The target is an ApaG domain-containing protein from Alphaproteobacteria.

Target sequence: MYCNDDFATERDNGIVISVYNELLNEKAVGDEFCWGYYLRIENNSPDKISLLGRKISITDVKGRQVSVASEGFGGELPELEPGEVFEFEDYATSKASAVLCGSCKIANDRHEIKDIRLPVLSLIANDNGRVLN

The binder is an antibody Fv, numbered sequentially along each chain.

Starting sequences: VH: DVQLQESGPSLVKPSQTLSLTCSVTGDTKKIKLYSWIRKFPGNRLEYMGYVDDNDGTKYNPSLKSRISITRDTSKNQYYLDLNSVTTEDTATYYCANENFKYWGQGTLVTVSA VL: DIVLTQSPATLSVTPGNSVSLSCRASQSISIVLHWYQQKSHESPRLLIKYAMKLLSGIPSRFSGSGSGTDFTLSINSVETEDFGMYFCQQYWDGQVTFGGGTKLEIK

A model of the two together, with the target as the first chain:
């Protein structure tokens, strides 16, 4: 009852963001399914970067949308030297299969603030009891 | 640890060029960026600009016609030139590294006829 | 240009009491705000990055909060070594600017 999730990856100016997800409940709880999603952010730029937060938008198959902006990552403000990696786990809920979009906000020591697009992530609900591998 | 030291004249006449040197020791990073900041009488701080490890510069727009920040990689020295000074340029001048964690001790420059 | 307005200009406090220093931005700067301390005859000292991240070696009585336009530096139980100037700084728009400062002095 599991799918073999592919990492979705976006690259922007030496910043690499990879995401995958996992459905955590086979049956909706309180009308909602819950997915864990896992971010991997790698700094392949020449500069140290600070991860300031993220904005997430979830849109289900019926067009219902929820957007959330978060400062930091779990109460932390990670700093990545060139070549360093940050990994983060979070959760998303929806009444049906959905698409997660969003961006990460970063700063560097050149006084530049950038929004890096997250990979588009498909959140698949197992509506007929089948889970993708 | 990184150590920074400003040096240069303490007195400059109006219309002259103010020239200062920031000498840096202990910075082992490949990518280096150094900024100049000044503090006026009355405790107002003003960011002046930086030079990076590719000789790229970024200047405060209010100074862009008068300022030049350069470096000598072989000496680990960073230079501030401010042209056509007036008494309003009297300030304590600091250099700092890219994230402002390390600052020099500052040097007071007085512009007076 | 983004203007940072610090208040009060001067804050008198008896050691052992707690204080809060305000920094307001003329527009939203998210959390791209840093706090510095400068004692007499010393260089500025970075205390807090990105509104809330306390630098290593800074006493835990210092803390920062806020986002958007309103930011606060708090000092819990002020010590005699804490007296001096405090500055906020931003670079949200790519231009580094500082606030006018707050002088923390003994009452």
């Amino acid at each position: 009852m599991y799918c073999n999730d592919d990492f979705a990856t976006e690259r922007d100016n030496g910043i690499v963001i990879s995401v995958y997800n996992e459905l955590l409940n086979e049956k909706a709880v309180g009308d909602e399914f819950c997915w864990g999603y896992y971010l991997r952010i790698e700094n392949n730029s020449p500069d140290k970067i600070s991860l300031l937060g993220r904005k997430i938008s979830i849109t289900d198959v019926k067009g219902r949308q929820v957007s959330v902006a978060s400062e930091g990552f779990g109460g932390e403000l990670p700093e990545l030297e060139p070549g360093e990696v940050f990994e983060f786990e979070d959760y998303a809920t929806s009444k049906a299969s959905a698409v997660l979009c969003g961006s990460c906000k970063i700063a560097n020591d050149r006084h530049e603030i950038k929004d890096i697009r997250l990979p588009v992530l498909s959140l698949i609900a197992n509506d007929n009891g089948r889970v993708l591998n | 640890d990184v150590q920074l030291q400003e040096s240069g004249p303490s007195l400059v006449k109006p219309s002259q060029t103010l020239s200062l040197t920031c000498s840096v020791t202990g910075d082992t990073k490949k990518i280096k960026l150094y900024s100049w900041i000044r503090k006026f009488p009355g405790n107002r701080l003003e960011y002046m600009g930086y030079v990076d490890d590719n000789d790229g510069t970024k200047y405060n727009p209010s100074l862009k016609s008068r300022i030049s920040i350069t470096r000598d990689t072989s000496k680990n020295q960073y230079y501030l030139d401010l042209n056509s000074v007036t008494t309003e340029d009297t300030a304590t001048y600091y250099c700092a590294n890219e994230n402002f964690k390390y600052w020099g001790q500052g040097t007071l420059v007085t512009v007076s006829a | 240009d983004i203007v940072l307005t610090q208040s009060p200009a001067t804050l008198s406090v008896t050691p052992g009491n707690s204080v809060s220093l305000s920094c307001r931005a003329s527009q939203s700067i998210s959390i791209v705000l840093h706090w510095y301390q400068q004692k007499s005859h010393e260089s500025p000292r970075l205390l807090i990055k990105y509104a809330m991240k306390l630098l290593s070696g800074i006493p835990s009585r210092f803390s920062g909060s806020g986002s958007g336009t309103d930011f606060t530096l708090s000092i819990n139980s002020v010590e005699t070594e804490d007296f001096g100037m405090y500055f906020c700084q931003q670079y949200w728009d790519g231009q580094v600017t500082f606030g006018g400062g707050t002088k923390l002095e003994i009452k």

The site spans strands and loops. It includes a polar stretch at target D109, R110 and H111, hydrophobic side chains at target L52, L77, A107 and I113, and further charges at target D47, K48, E71, E79 and K105.

All structures and effects here are computed, not measured, and each outcome reflects how a predicted interface is rated. Every candidate is compared with its parent, the best design so far, and its mutations are dropped unless it becomes the new parent.

## Candidate 1

Q: What does light W92V + G94H do?

A: It is predicted to bind far worse. In the parent, light W92 rests against target K105 and I113, while light G94 grazes target H111. The candidate cannot be placed reliably, so lost packing and crowding are only possible explanations.

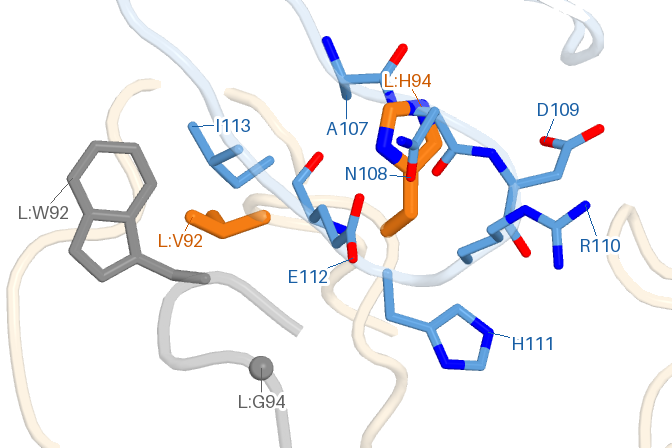
Light W92V + G94H is overlaid on the parent's pose near target H111 and I113, with old side chains gray, new ones orange and target residues blue. In every panel, a dashed line is a polar contact in that particular model; the text goes by what most predictions agree on, which may be fewer bonds.

## Candidate 2

Q: How does heavy Y50L + light V96I fare?

A: It comes out far behind in the prediction. Heavy Y50 originally brushes target R110 and H111, and light V96 lies against that histidine. The fit there may be sensitive to shape, but no dependable pose shows this.

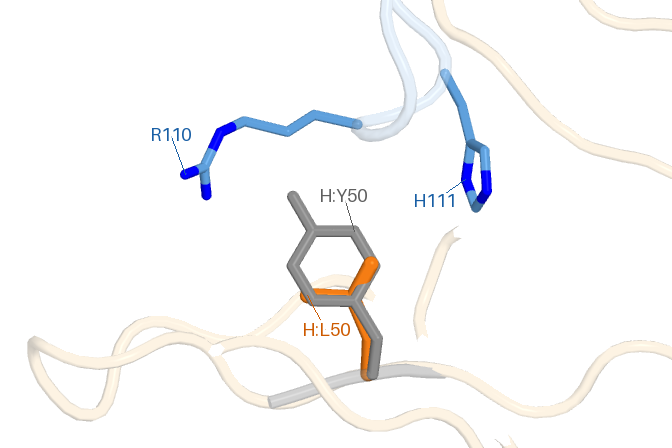
Heavy Y50L is overlaid on the parent's pose beside target R110 and H111.

## Candidate 3

Q: What follows from heavy E98G + light W92D?

A: The pair is predicted to stabilize the complex, and this candidate becomes the parent. Heavy E98, in CDR-H3, holds a negative charge close to target D109. Glycine removes that charge, and its backbone hydrogen-bonds to target H111. Light D92 only skims the target where tryptophan packed.

Heavy K32, L33 and N99 gain packing on target R110, H111 and D109, respectively, although heavy D52 loses its salt bridge to target R110. Relief of repulsion is a plausible cause, but neither mutation is tested alone.

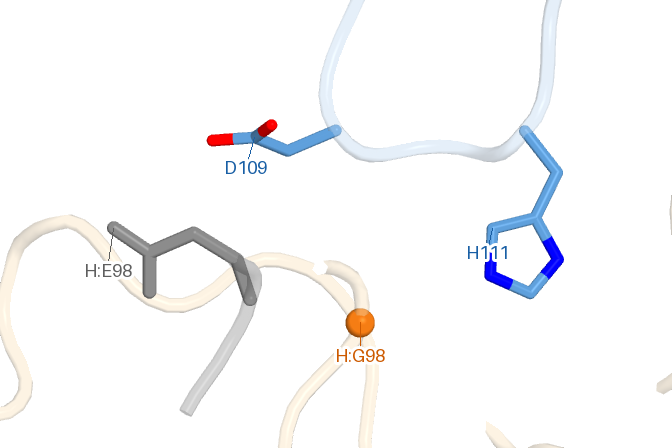
Heavy E98G is shown with target D109 and H111.

## Candidate 4

Q: Does light Y91F + D93T change anything?

A: Predicted binding stays about the same. Light F91 keeps the ring against target H111 and also reaches target I113. Light T93 gives up the aspartate's backbone hydrogen bond to target H111, suggesting that this bond is dispensable or its loss is offset.

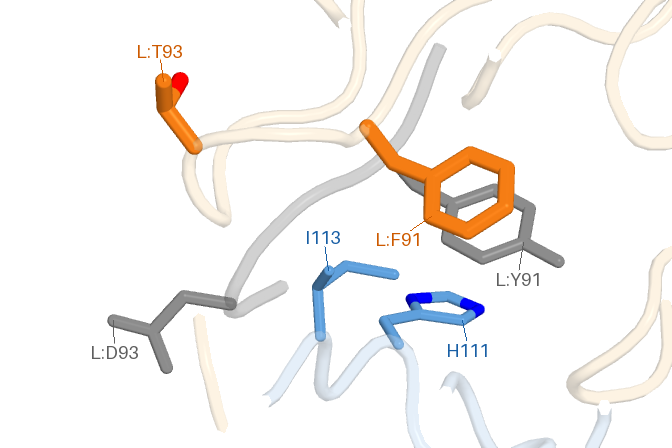
Light Y91F + D93T appears beside target H111 and I113.

## Candidate 5

Q: What happens with heavy L33A + light K49N?

A: The result is a far poorer predicted binder, with no trustworthy pose. Alanine shortens heavy L33, which packs against target R110 and H111. Light K49, in the framework, sits near the like charge of target K48 but pairs with target E79. Lost packing or pairing may outweigh any relief of repulsion.

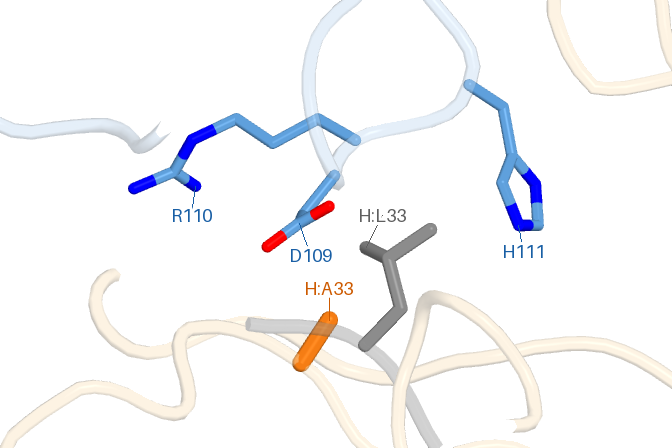
Heavy L33A is shown with target D109, R110 and H111.

## Candidate 6

Q: And with heavy L33Y + light M52F?

A: This pair is predicted to destabilize the complex greatly. Rings replace the leucine against target R110 and H111 and the flexible methionine against target L77. They may be too bulky, though the candidate's placement is too uncertain to tell.

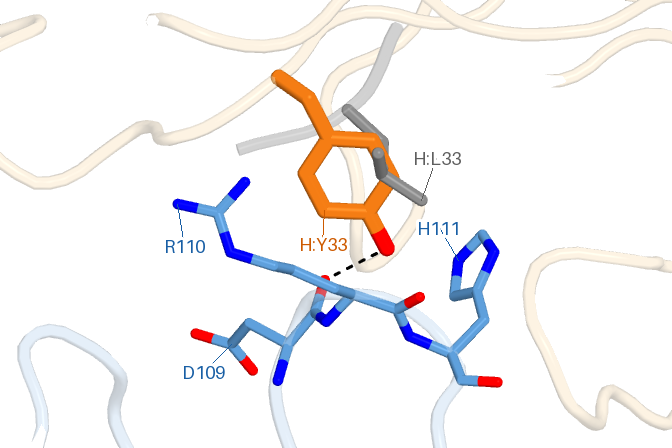
Heavy L33Y appears near target D109, R110 and H111.

## Candidate 7

Q: Where does light Y50I + D93G land?

A: It lands far behind in the prediction, without a reliable pose. Light Y50, in CDR-L2, covers target S50, L52, L77 and A107, and light D93 bonds through its backbone to target H111. Isoleucine may fit that patch poorly, or glycine may loosen CDR-L3.

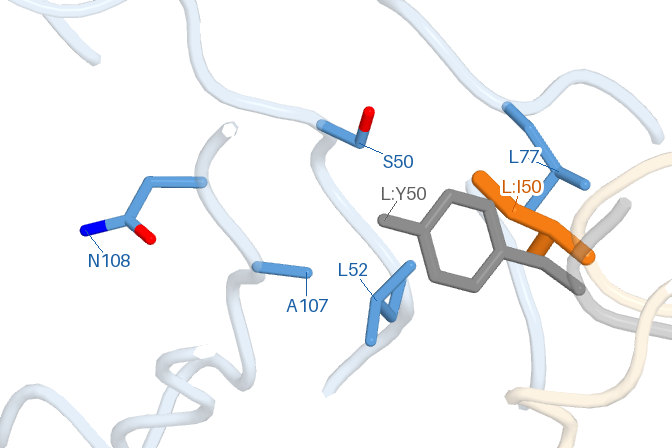
Light Y50I is shown with target S50, L52, L77 and A107.

## Candidate 8

Q: What is the effect of heavy G56D + N99G?

A: The candidate is roughly level with the parent in the prediction. Heavy position 56 makes no consistent contact with either side chain. Glycine loses most of heavy N99's packing on target D109, while heavy Y47 gains contact with target H111, perhaps compensating.

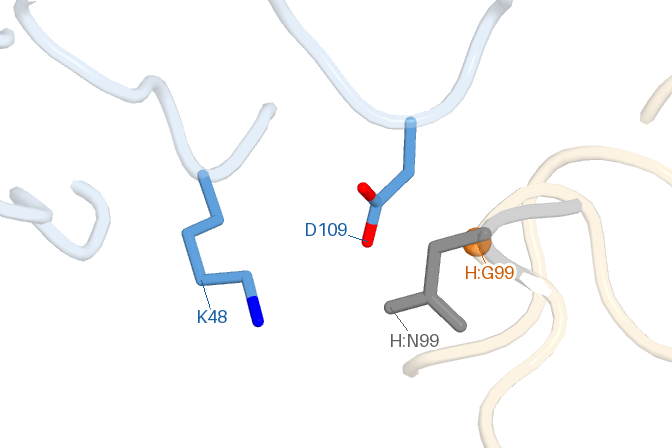
Heavy N99G appears beside target K48 and D109.

## Candidate 9

Q: How does light I31L + Y50D compare?

A: It is predicted to bind about as well as the parent. Light L31 keeps target E71 but loses target L52 and L77, and light D50 retains only target L52 from the tyrosine's patch. New packing, including light Y91 on target A107, may make up the difference. The ring at light 50 thus appears replaceable in this setting.

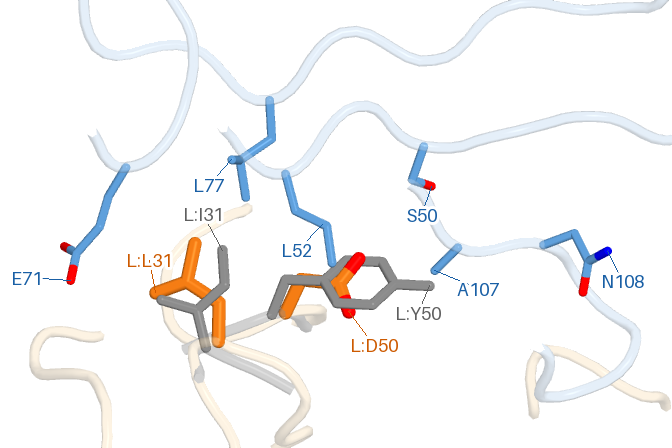
Light I31L + Y50D is shown with target S50, L52, E71, L77 and A107.

## Candidate 10

Q: What comes of heavy G98S + light K53R?

A: Predicted binding is far worse. Heavy S98 keeps the backbone bond to target H111 and adds contact with target D109. Light R53 keeps the lysine's hold on target L77 and forms a salt bridge with target E79. These local contacts do not explain the drop. The cost may lie at heavy K32, which loses its bonds to target P46 and D47.

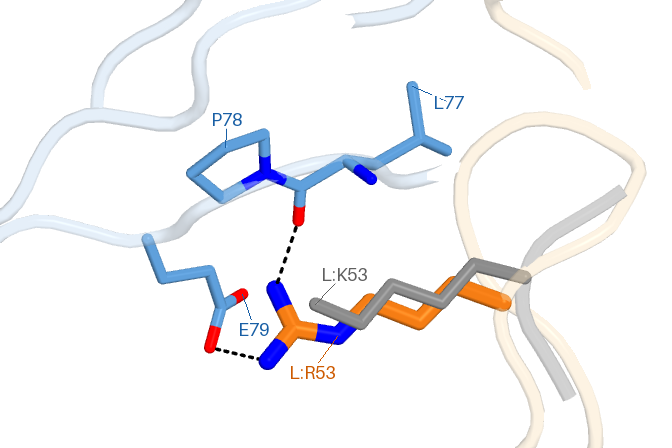
Light K53R appears alongside target L77, P78 and E79.

## Candidate 11

Q: How does heavy Y50E + F100L perform?

A: It is a poorer predicted binder. Both original rings lean on target H111. Heavy E50 substitutes a hydrogen bond, while heavy L100 makes no lasting contact, and light D93 loses its backbone bond to the same histidine. The new polar contact may be too little to replace aromatic packing.

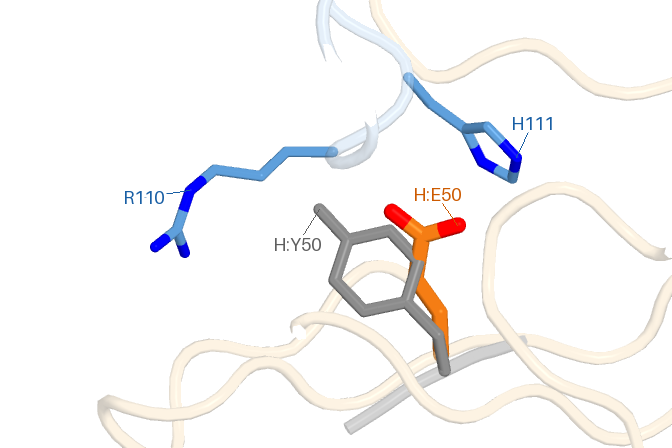
Heavy Y50E is shown with target R110 and H111.

## Candidate 12

Q: What does heavy K32Y + D53E bring?

A: It comes out far behind in the prediction. Heavy K32, in CDR-H1, bonds to the backbone of target P46 and pairs with target D47, whereas tyrosine hardly reaches either. Heavy E53 preserves the salt bridge to target R110. That points toward the lost lysine, without isolating it.

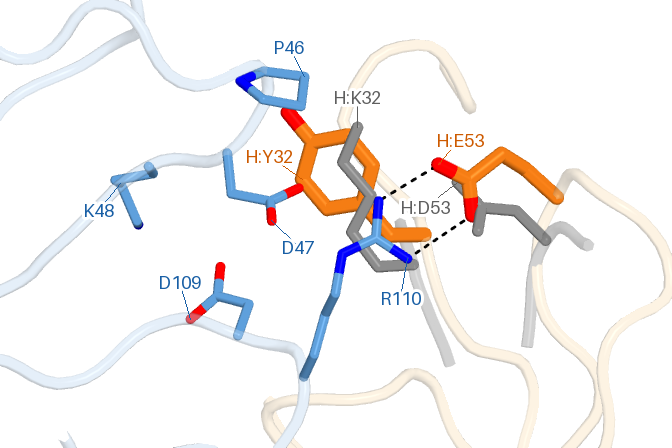
Heavy K32Y + D53E appears with target P46, D47 and R110.

## Candidate 13

Q: What about heavy L33T + D53N?

A: A large destabilization is predicted, and no convincing pose emerges. Both parent residues engage target R110, the leucine by packing and the aspartate by charge. A smaller, polar threonine and a neutral asparagine probably weaken both kinds of contact.

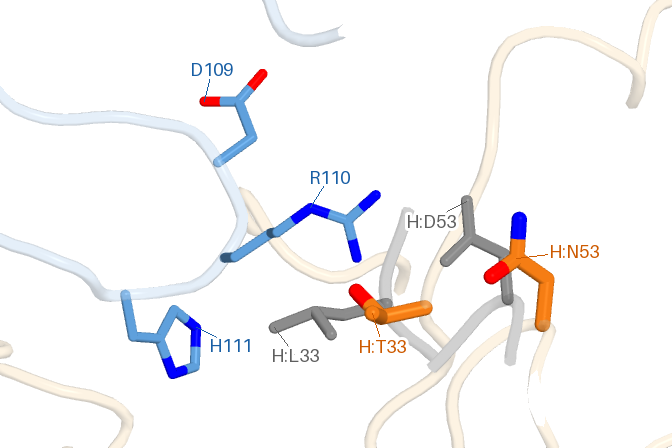
Heavy L33T + D53N is overlaid on the parent's pose near target D109, R110 and H111.

## Candidate 14

Q: How does the complex respond to heavy K32I + light V32N?

A: The candidate is predicted to bind far worse. Isoleucine lacks the amine that heavy K32 offers target P46 and D47, and asparagine puts a polar group where light V32 meets hydrophobic target I113. Either could matter, since the new contacts cannot be modelled with confidence.

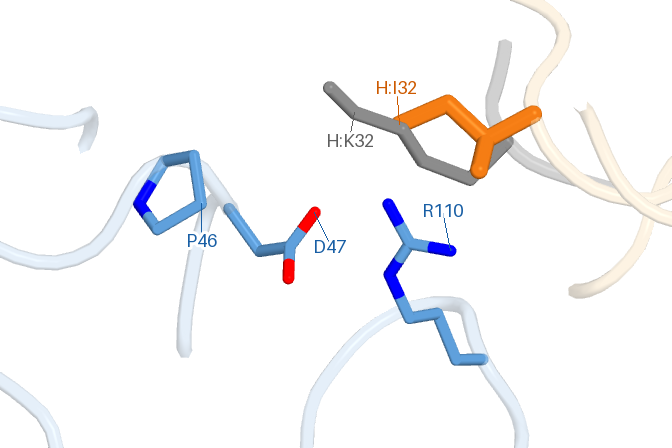
Heavy K32I is overlaid on the parent's pose beside target P46, D47 and R110.

## Candidate 15

Q: Where does heavy Y50F + D53G stand?

A: It is a far poorer predicted binder. Heavy F50 only grazes target H111, where tyrosine packed, and glycine removes heavy D53's salt bridge to target R110. Heavy K32 also loses its pairing with target D47. Heavy D52 picks up a bridge to target R110, apparently without making up for these losses.

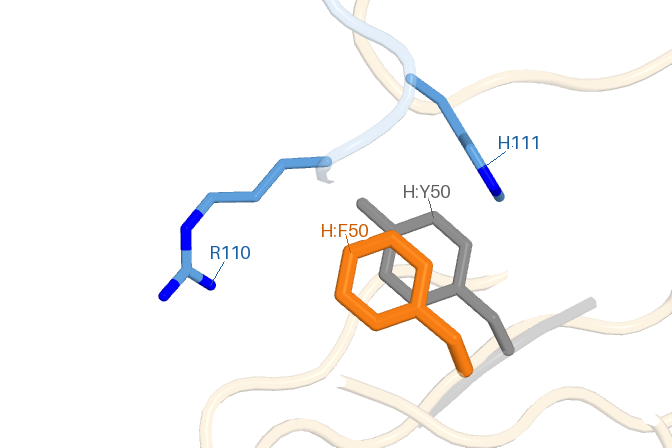
Heavy Y50F is shown with target R110 and H111.

## Candidate 16

Q: What results from heavy G56D + light Y91D?

A: It comes out ahead in the prediction and becomes the parent. Light D91 still packs against target H111 and adds a hydrogen bond, for which a carboxylate and histidine are well suited. Salt bridges form from light D92 to target K105 and from heavy D52 to target R110. Heavy K32 loses its bridge to target D47 but also leaves the like charge of target R110.

Heavy D56 has no consistent contact and also appears in candidate 8, which is level with its parent. Light Y91D is therefore the likelier contributor, though it is never tested alone.

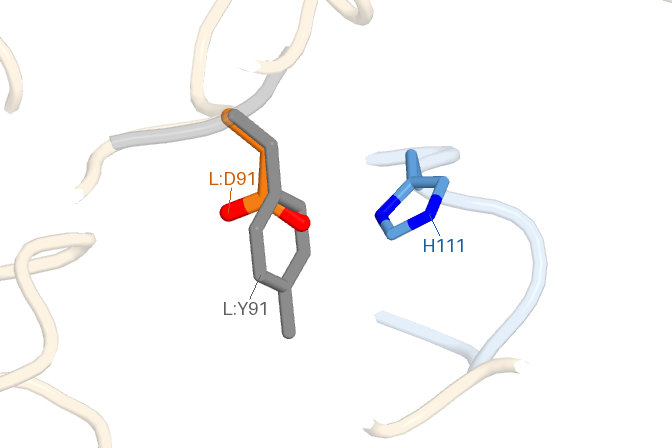
Light Y91D appears next to target H111.

## Candidate 17

Q: How does heavy D52Y + light D91T turn out?

A: It is predicted to destabilize the complex greatly. Heavy Y52 trades the salt bridge with target R110 for packing there and a hydrogen bond to target D47. Light T91 loses the hydrogen bond to target H111 and scarcely touches it. The salt bridges of heavy D53 and light D92 also disappear, suggesting that these polar contacts depend on one another.

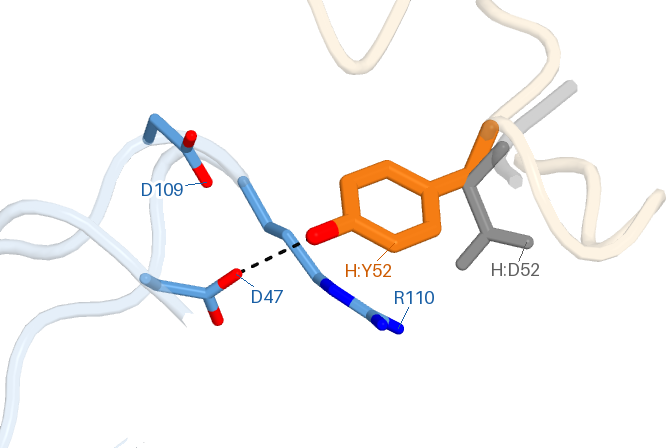
Heavy D52Y is shown with target D47, D109 and R110.

## What the predictions favor

Candidate 16 is the best design overall, carrying heavy G56D + E98G and light Y91D + W92D. It is predicted to bind far better than the starting design, with moderate confidence in its modelled interface.

Final sequences: VH: DVQLQESGPSLVKPSQTLSLTCSVTGDTKKIKLYSWIRKFPGNRLEYMGYVDDNDDTKYNPSLKSRISITRDTSKNQYYLDLNSVTTEDTATYYCANGNFKYWGQGTLVTVSA VL: DIVLTQSPATLSVTPGNSVSLSCRASQSISIVLHWYQQKSHESPRLLIKYAMKLLSGIPSRFSGSGSGTDFTLSINSVETEDFGMYFCQQDDDGQVTFGGGTKLEIK

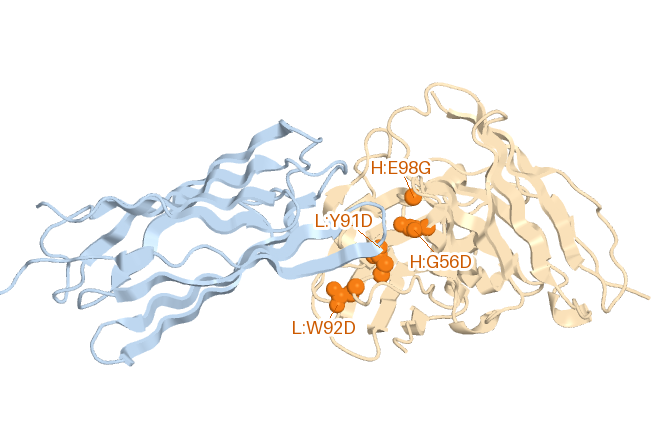
The whole final complex shows the target in pale blue and the binder in pale orange, with heavy G56D + E98G and light Y91D + W92D as orange spheres.

The predictions favor a binder built around target R110 and H111. The arginine takes aspartates at heavy 52 and 53, with leucine at heavy 33 packed against it. The histidine takes aromatic rings at heavy Y50 and F100, a small hydrophobic side chain at light V96 and a hydrogen bond from light D91.

Around this center, the favored design matches charges, with light D92 facing target K105 and light K53 facing target E79, while heavy K32 bonds to the backbone of target P46. Light I31, Y50 and M52 cover the patch around target L77, and light V32 supplies a nonpolar partner for target I113.

Because the mutations come in pairs, advice on any single position is an inference. The predictions tolerate some change at heavy 56 and 99 and at light 31, 50 and 93. They favor glycine at heavy 98 over an acid beside target D109, and they argue against resizing heavy L33, replacing heavy K32 or Y50, and removing the acids that face target R110.